# Side-chain replacements in a nanobody against an ABM domain-containing protein

The starting design is a 115-residue nanobody directed at an ABM domain-containing protein from Gammaproteobacteria. Residues are numbered sequentially along each chain, without an antibody numbering scheme.

Target: MFFIEVFERVHRDRESEYLQLSRDNDIIVRQNEPGMLIHIQTRVAEDDVSVTYRWQETYTDVDAFRLHRQTPNVQAHMEQLADGILVEPISIVVYCDWPEERQRKWLERTENLSFATLASGYLR

Starting nanobody: QVQLVESGGGLVQAGGSLRLSCAASGFTLRDYYSAWYRQAPGKEREWVAAIRRNGGTTKYADSVKGRFTISRDNAKNTVYLQMNSLKPEDTAVYYCYVMGGDNYWGQGTQVTVSA

The predicted pose of the binder on its target:
């Protein structure tokens, strides 16, 4: 199991458009990606100009996550969001029990991803 | 190793022009979404313009439409921002952004537009 959270901060006046794009993408992901086990979106914060949504995503493994990010429909979806719907690029939190060395090696290839190392619990 | 290097910033009078460049190494820009962001003092970073992968469809923030043009030279692996009819409110640090498997940022280049 590979579990992440994705934070998407959107302009308040683009929230309805963002939610429609989210629903459209979720339909395609559900049809095409059997390795995506949980794909849920919640509204978690707001200020005068923006609203923040959190996706909680569970994959069968890391390869399913990497495949998700490379599919043409997900890439097109992310481009649509990046064109002025998002206030800033997304951030990703990976929940793991990995050694620090493995986390560091991963971060050498990415900059907007962080790790939440488990204090308790398990991922099978 | 992926690296993005911006250049072309500077001081210019209102109504003037500048061309920013973002040279990429470690990957092929044609295959990725590229954008320019800017950050004025005391403000959040904002999206300015984008060029999509392959066909190179371009998009612009309303505040810069008709004045700014984003383009890509695939042979030089470089993205450009041509900024015309510059205004003092365009004063900011301009950042090159590439959306690959992750988010990649350049170091930024200062643009200052004097009245």
């Amino acid at each position: 199991m590979f579990f992440i959270e994705v934070f998407e901060r959107v302009h308040r006046d683009r929230e309805s458009e963002y939610l429609q794009l989210s629903r459209d993408n979720d339909i395609i992901v559900r049809q095409n990606e059997p390795g995506m086990l949980i794909h849920i979106q919640t509204r978690v914060a707001e200020d005068d100009v923006s609203v923040t949504y959190r996706w909680q995503e569970t994959y069968t493994d890391v390869d399913a996550f990497r495949l998700h990010r490379q599919t043409p429909n997900v890439q097109a979806h992310m481009e649509q969001l990046a064109d002025g719907i998002l206030v800033e690029p997304i951030s990703i939190v990976v929940y793991c029990d990995w050694p620090e060395e493995r986390q560091r090696k991963w971060l050498e290839r990415t900059e907007n991803l962080s790790f939440a190392t488990l204090a308790s619990g398990y991922l099978r | 190793q992926v690296q993005l290097v911006e250049s072309g910033g500077g001081l210019v009078q209102a109504g003037g022009s500048l061309r920013l460049s973002c040279a990429a190494s470690g990957f092929t820009l044609r295959d990725y979404y590229s954008a320019w962001y800017r950050q004025a003092p005391g403000k959040e970073r904002e999206w300015v313009a984008a060029i999509r992968r392959n066909g190179g469809t371009t998009k612009y923030a309303d505040s810069v439409k008709g004045r700014f043009t984003i383009s890509r030279d695939n042979a030089k692996n470089t993205v450009y921002l041509q900024m015309n009819s510059l205004k003092p409110e365009d004063t900011a640090v301009y950042y090159c952004y590439v959306m690959g498997g992750d988010n990649y940022w350049g170091q930024g280049t200062q643009v200052t537009v004097s009245a």

The nanobody's CDR1 and CDR2 loops sit against the target's helical residues Q75, E79 and A82 and the adjoining loop residue D83. Framework residues Y37, Y97 and W105 gather around target P89, while CDR3 reaches target R69, M78 and the stretch from R109 to N112. All complexes described here are computed models, so every binding outcome is a prediction rather than a measurement.

## Trial 1: Y33V

Replacing Y33 in CDR1 with valine is predicted to impair binding severely. The tyrosine lies against target E79, A82 and D83, hydrogen bonding to D83 and the A82 backbone. Valine is much shorter and has no polar group, so it probably cannot do either job. The variant yields no reliable model of the complex.

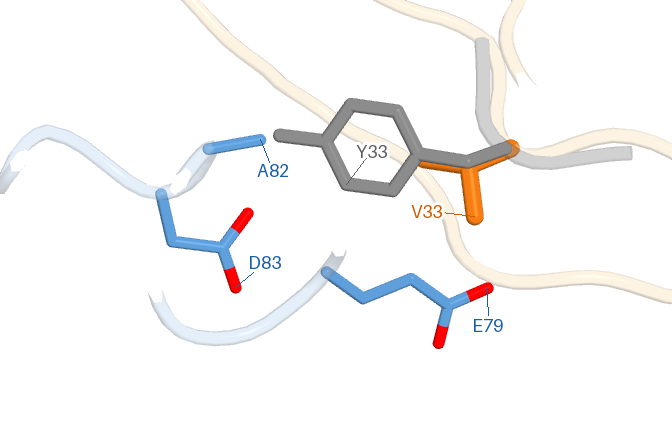
Y33V laid onto the earlier pose beside target E79, A82 and D83, with the old side chain gray, the new one orange and target residues blue. The close-ups each come from a single predicted structure, whose polar contacts are dashed; only those that persist from model to model count as bonds in the text.

## Trial 2: R52F

With R52F in CDR2, predicted affinity decreases sharply. The arginine rests against target E79 and forms a salt bridge with D83. The variant cannot be placed with confidence, but a bulky, nonpolar ring seems a poor partner for these carboxylates.

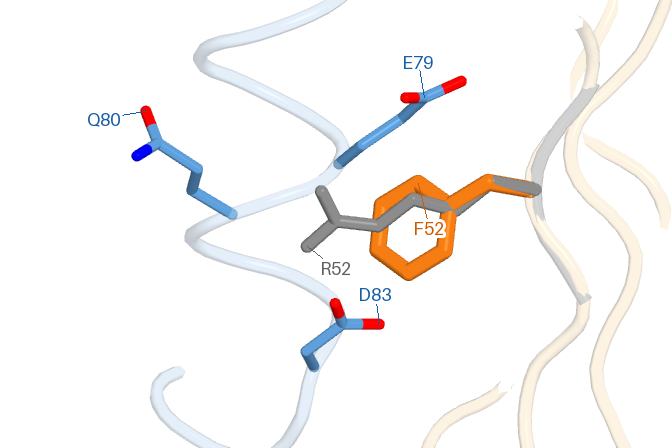
R52F laid onto the earlier pose, with target E79, Q80 and D83.

## Trial 3: Y33W

Y33W is expected to hurt considerably. No dependable pose emerges. Tryptophan remains aromatic, but its wider ring and differently placed hydrogen-bond donor may not reproduce the tyrosine's fit against target A82 and D83.

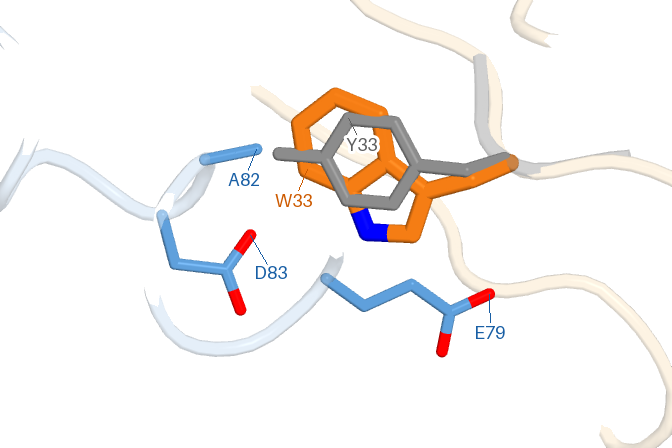
Y33W laid onto the earlier pose, with target E79, A82 and D83.

## Trial 4: Y104D

The CDR3 replacement Y104D is predicted to be highly damaging. The tyrosine hydrogen bonds to the backbone of target R109. Aspartate is shorter and brings negative charge toward a stretch containing target E111. Either could matter, though the variant's placement is too uncertain to tell.

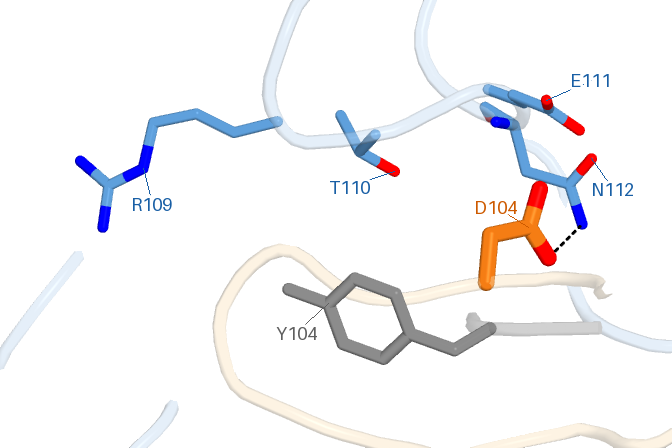
Y104D, with target R109, T110, E111 and N112.

## Trial 5: Y33R

The Y33R variant is expected to be a much weaker binder. A positive charge looks suited to target E79 and D83, yet the model settles on no convincing arrangement. A flexible arginine may be unable to stand in for the tyrosine's flat ring and hydroxyl.

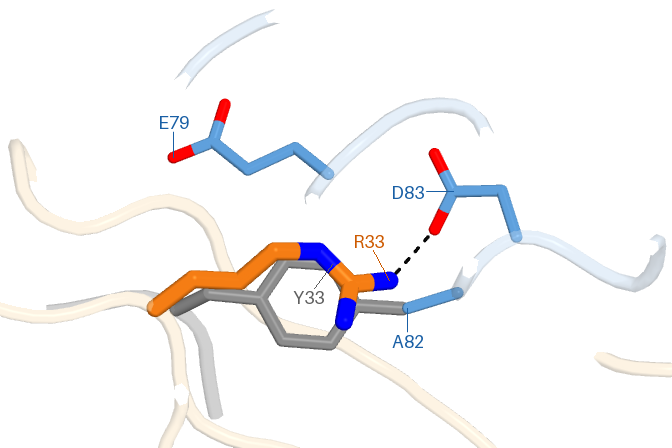
Y33R, with target E79, A82 and D83.

## Trial 6: R52H

Predicted affinity increases with R52H. The arginine's salt bridge to target D83 gives way to a histidine that touches and hydrogen bonds with both E79 and D83. Elsewhere, binder D102 loses contact with target T110. A compact polar ring appears to suit this acidic spot better than a long charged chain. This variant becomes the best design so far, and later trials build on it.

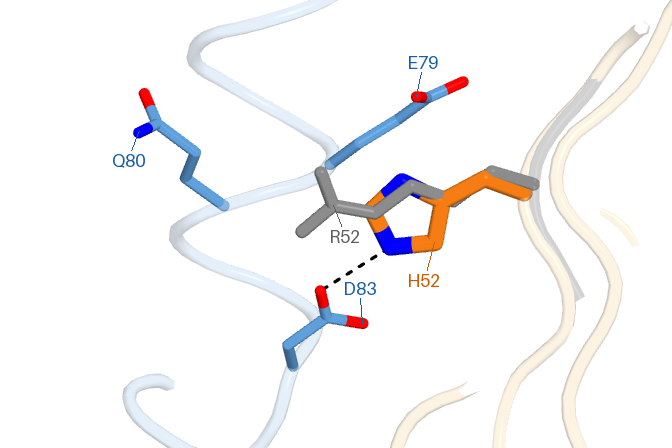
R52H, with target E79, Q80 and D83.

## Trial 7: Y33F

Y33F is predicted to impair binding greatly, and gives no trustworthy pose. In the best design so far, Y33 hydrogen bonds to the target's D83 side chain and the backbone of A82 and D83. Phenylalanine differs only in lacking the hydroxyl, which suggests that these bonds are central and that the ring alone is insufficient.

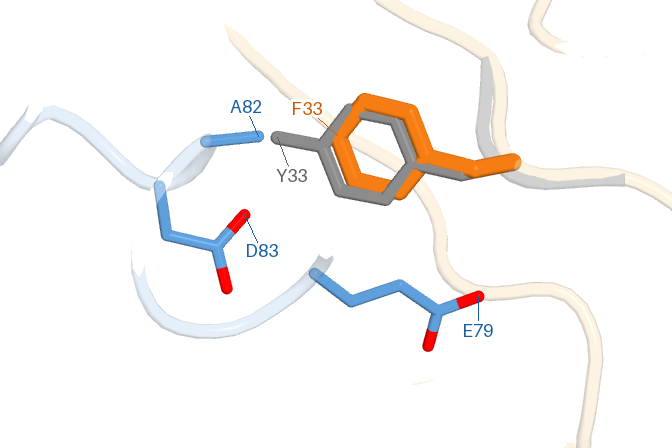
Y33F laid onto the earlier pose, with target E79, A82 and D83.

## Trial 8: N103Q

Lengthening a CDR3 side chain with N103Q is predicted to be advantageous. The asparagine merely rests against target N112. The glutamine hydrogen bonds to N112 and the backbone of target I90, while its own backbone bonds to target T110 and the E111 backbone. The extra methylene probably lets the amide reach its partners and helps seat the loop.

Other contacts shift too. Binder D102 moves from target R109 to T110, Y104 regains its bond to the R109 backbone, and the backbone of binder R53 bonds to target E79. Binder H52 loses its hydrogen bond to E79, and M99 no longer touches that residue. N103Q is carried forward alongside R52H.

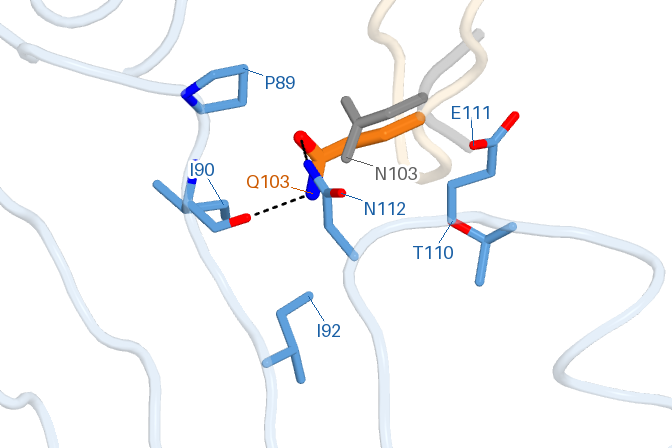
N103Q, with target P89, I90, I92, T110, E111 and N112.

## Trial 9: H52Y

Predicted affinity falls steeply with H52Y. The histidine nestles against target E79 and D83 and hydrogen bonds to D83, whereas the tyrosine variant has no reliable placement. As with phenylalanine, the larger ring may fit poorly, and adding a hydroxyl does not appear to compensate.

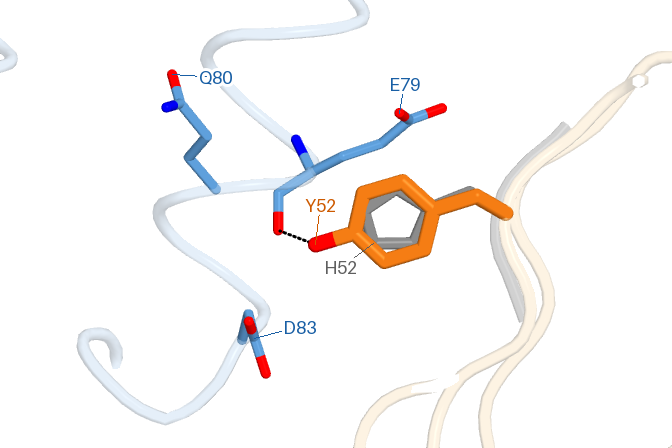
H52Y, with target E79, Q80 and D83.

## Trial 10: Y33Q

Y33Q is expected to hurt badly, and its pose is uncertain. Glutamine can hydrogen bond, but it probably lacks the reach and broad surface that tyrosine presents to target E79, A82 and D83.

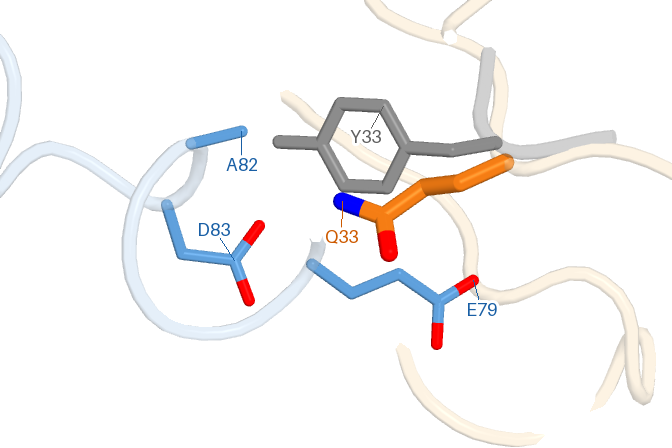
Y33Q laid onto the earlier pose, with target E79, A82 and D83.

## Trial 11: H52K

H52K is predicted to be strongly damaging. The lysine makes plausible contacts, including a salt bridge with target D83 and a hydrogen bond to the E79 backbone, and binder M99 touches E79 again. However, binder Y33 and W47 both lose their bonds to the target's A82 backbone, and Y33 no longer lies snugly against D83. The salt bridge seems not to repay this disturbance of its neighbors.

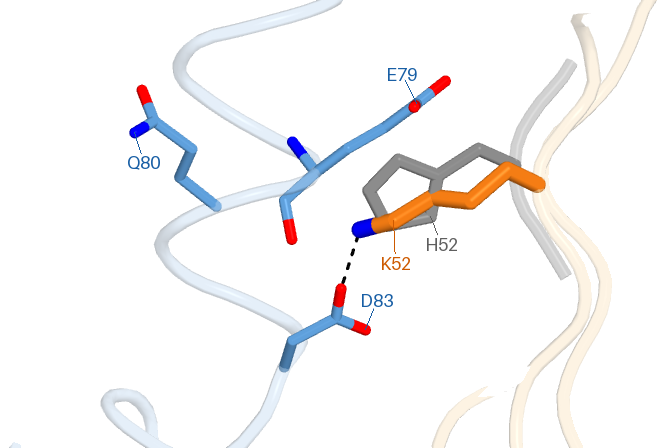
H52K, with target E79, Q80 and D83.

## Trial 12: Y33R

Tried now with H52 and Q103 in place, Y33R again brings a large decrease in predicted affinity. This time the arginine is modeled against target E79 and A82, bonding to the A82 backbone and forming a salt bridge with D83. The tyrosine's bond to the D83 backbone is gone, however. Although binder M99 gains contact with E79, binder W47 loses its bond to A82, R53 leaves target Q75, and W105 loses its backbone bond to target E111. Charge pairing apparently cannot replace the tyrosine's fit.

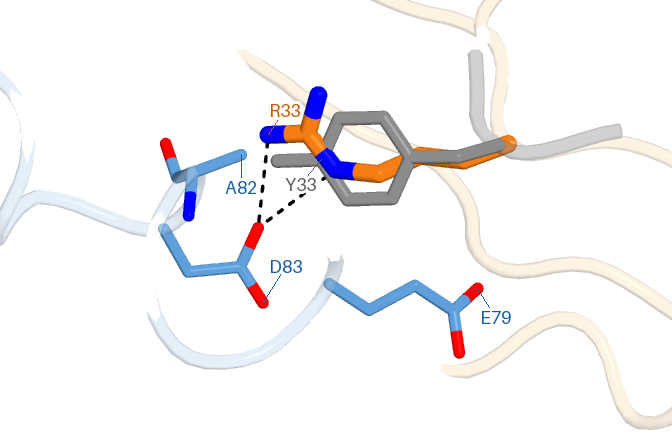
Y33R, with target E79, A82 and D83.

## Trial 13: Y33W

Y33W, repeated on the best design so far, is expected to give a far weaker binder. Again no credible pose results. The changes at positions 52 and 103 do not seem to make tryptophan any better a match for target A82 and D83.

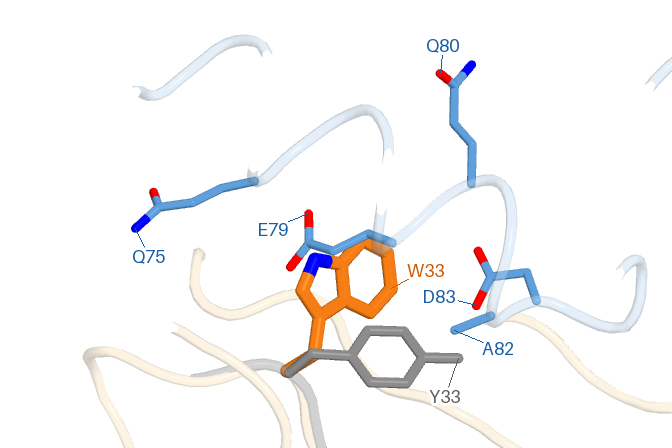
Y33W laid onto the earlier pose, with target Q75, E79, Q80, A82 and D83.

## Trial 14: Y104E

Y104E is predicted to impair binding. The glutamate trades the tyrosine's bond to the target R109 backbone for one to N112, and sits near the negatively charged target E111. Binder H52 regains its bond to target E79, but Q103 loses its bonds to target I90 and T110, and D102 loses contact with T110. Repulsion may be unsettling CDR3, an interpretation that also fits the aspartate result.

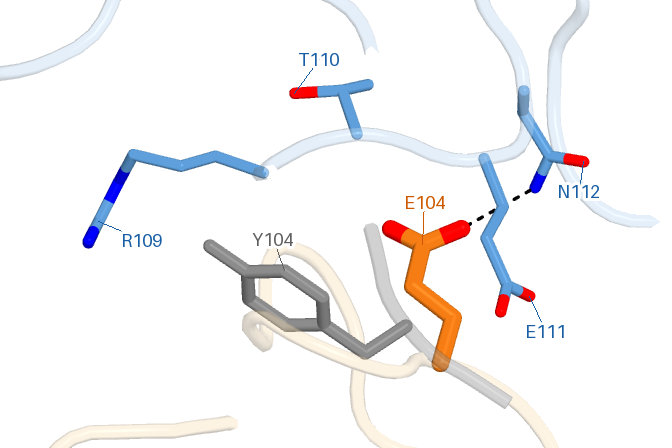
Y104E, with target R109, T110, E111 and N112.

## Trial 15: R53F

Predicted affinity decreases greatly with R53F in CDR2. The arginine lies along target Q75 and E79 and forms a salt bridge with E79. Phenylalanine cannot pair with that charge, a likely cause, although the variant gives no reliable structure to inspect.

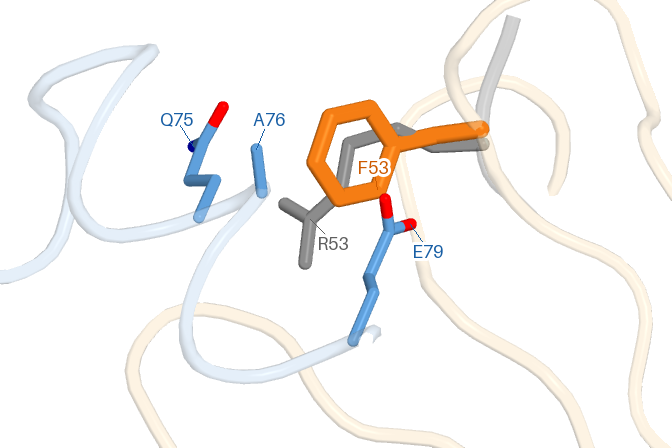
R53F laid onto the earlier pose, with target Q75, A76 and E79.

## Trial 16: A50L

The CDR2 replacement A50L is expected to hurt severely. The alanine only grazes target D83, so its contacts explain little, and the variant's pose is unresolved. Leucine may crowd the space where binder Y33, W47 and H52 meet D83.

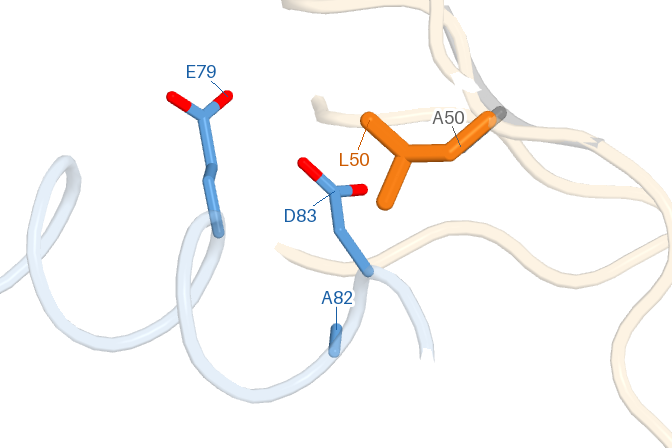
A50L laid onto the earlier pose, with target E79, A82 and D83.

## Trial 17: M99Y

M99Y in CDR3 is predicted to give a much weaker binder. The tyrosine keeps the methionine's contact with target M78 and adds target Q75. Binder H52 regains its bond to target E79, and binder E44 moves away from the similarly charged target E88. However, binder R53 loses its close fit and backbone bond to E79. The rigid ring may displace R53, though these mixed changes do not fully explain so large a loss.

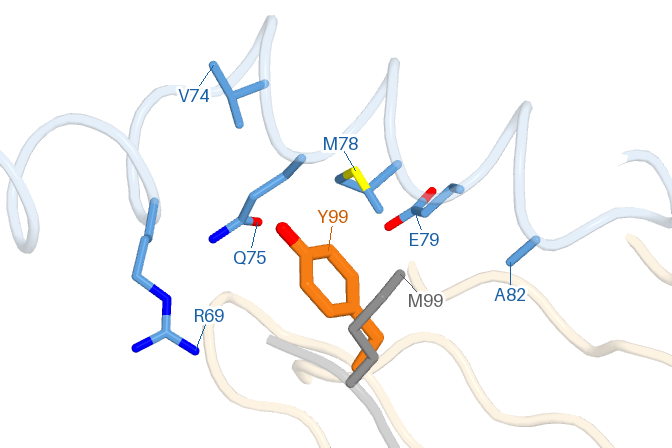
M99Y, with target R69, V74, Q75, M78, E79 and A82.

## The final design

The best design overall carries R52H + N103Q. Its interface is modeled with confidence, and it is expected to be a much stronger binder than the starting nanobody.

Final nanobody: QVQLVESGGGLVQAGGSLRLSCAASGFTLRDYYSAWYRQAPGKEREWVAAIHRNGGTTKYADSVKGRFTISRDNAKNTVYLQMNSLKPEDTAVYYCYVMGGDQYWGQGTQVTVSA

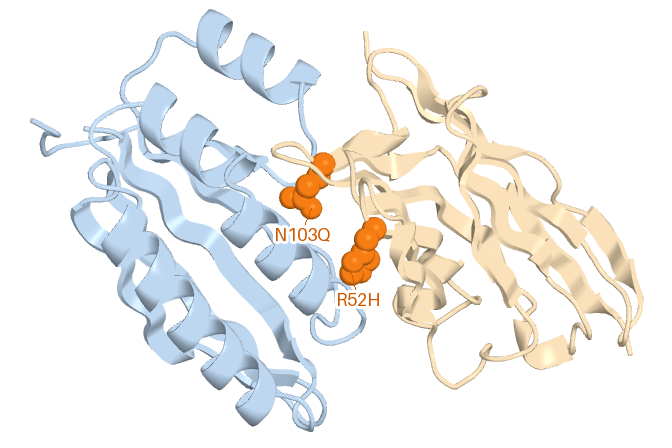
The final complex, with the target pale blue, the binder pale orange and the side chains that differ from the start as orange spheres.

## What this target wants from a binder

At the target's E79, A82 and D83 patch, the predictions favor precisely placed hydrogen bonds. Binder position 33 calls for tyrosine, apparently for both ring and hydroxyl, and position 52 does best with a compact, polar histidine. Arginine at 53 supplies a salt bridge to target E79, while a small alanine at 50 and a flexible methionine at 99 fare better than the replacements tried.

Along the target's R109 to N112 stretch, the predictions favor glutamine at binder position 103 and tyrosine at 104. Binder Y37, Y97 and W105 surround target P89, W47 meets target A82 to G84, and E44 pairs with target R9, though these framework positions remain untested.

The models argue against acidic residues at 104, larger rings at 52, phenylalanine at 53, leucine at 50 and tyrosine at 99. They also discourage adding positive charge at 33 or 52 simply because the target is acidic there, since a new salt bridge can cost the neighboring hydrogen bonds.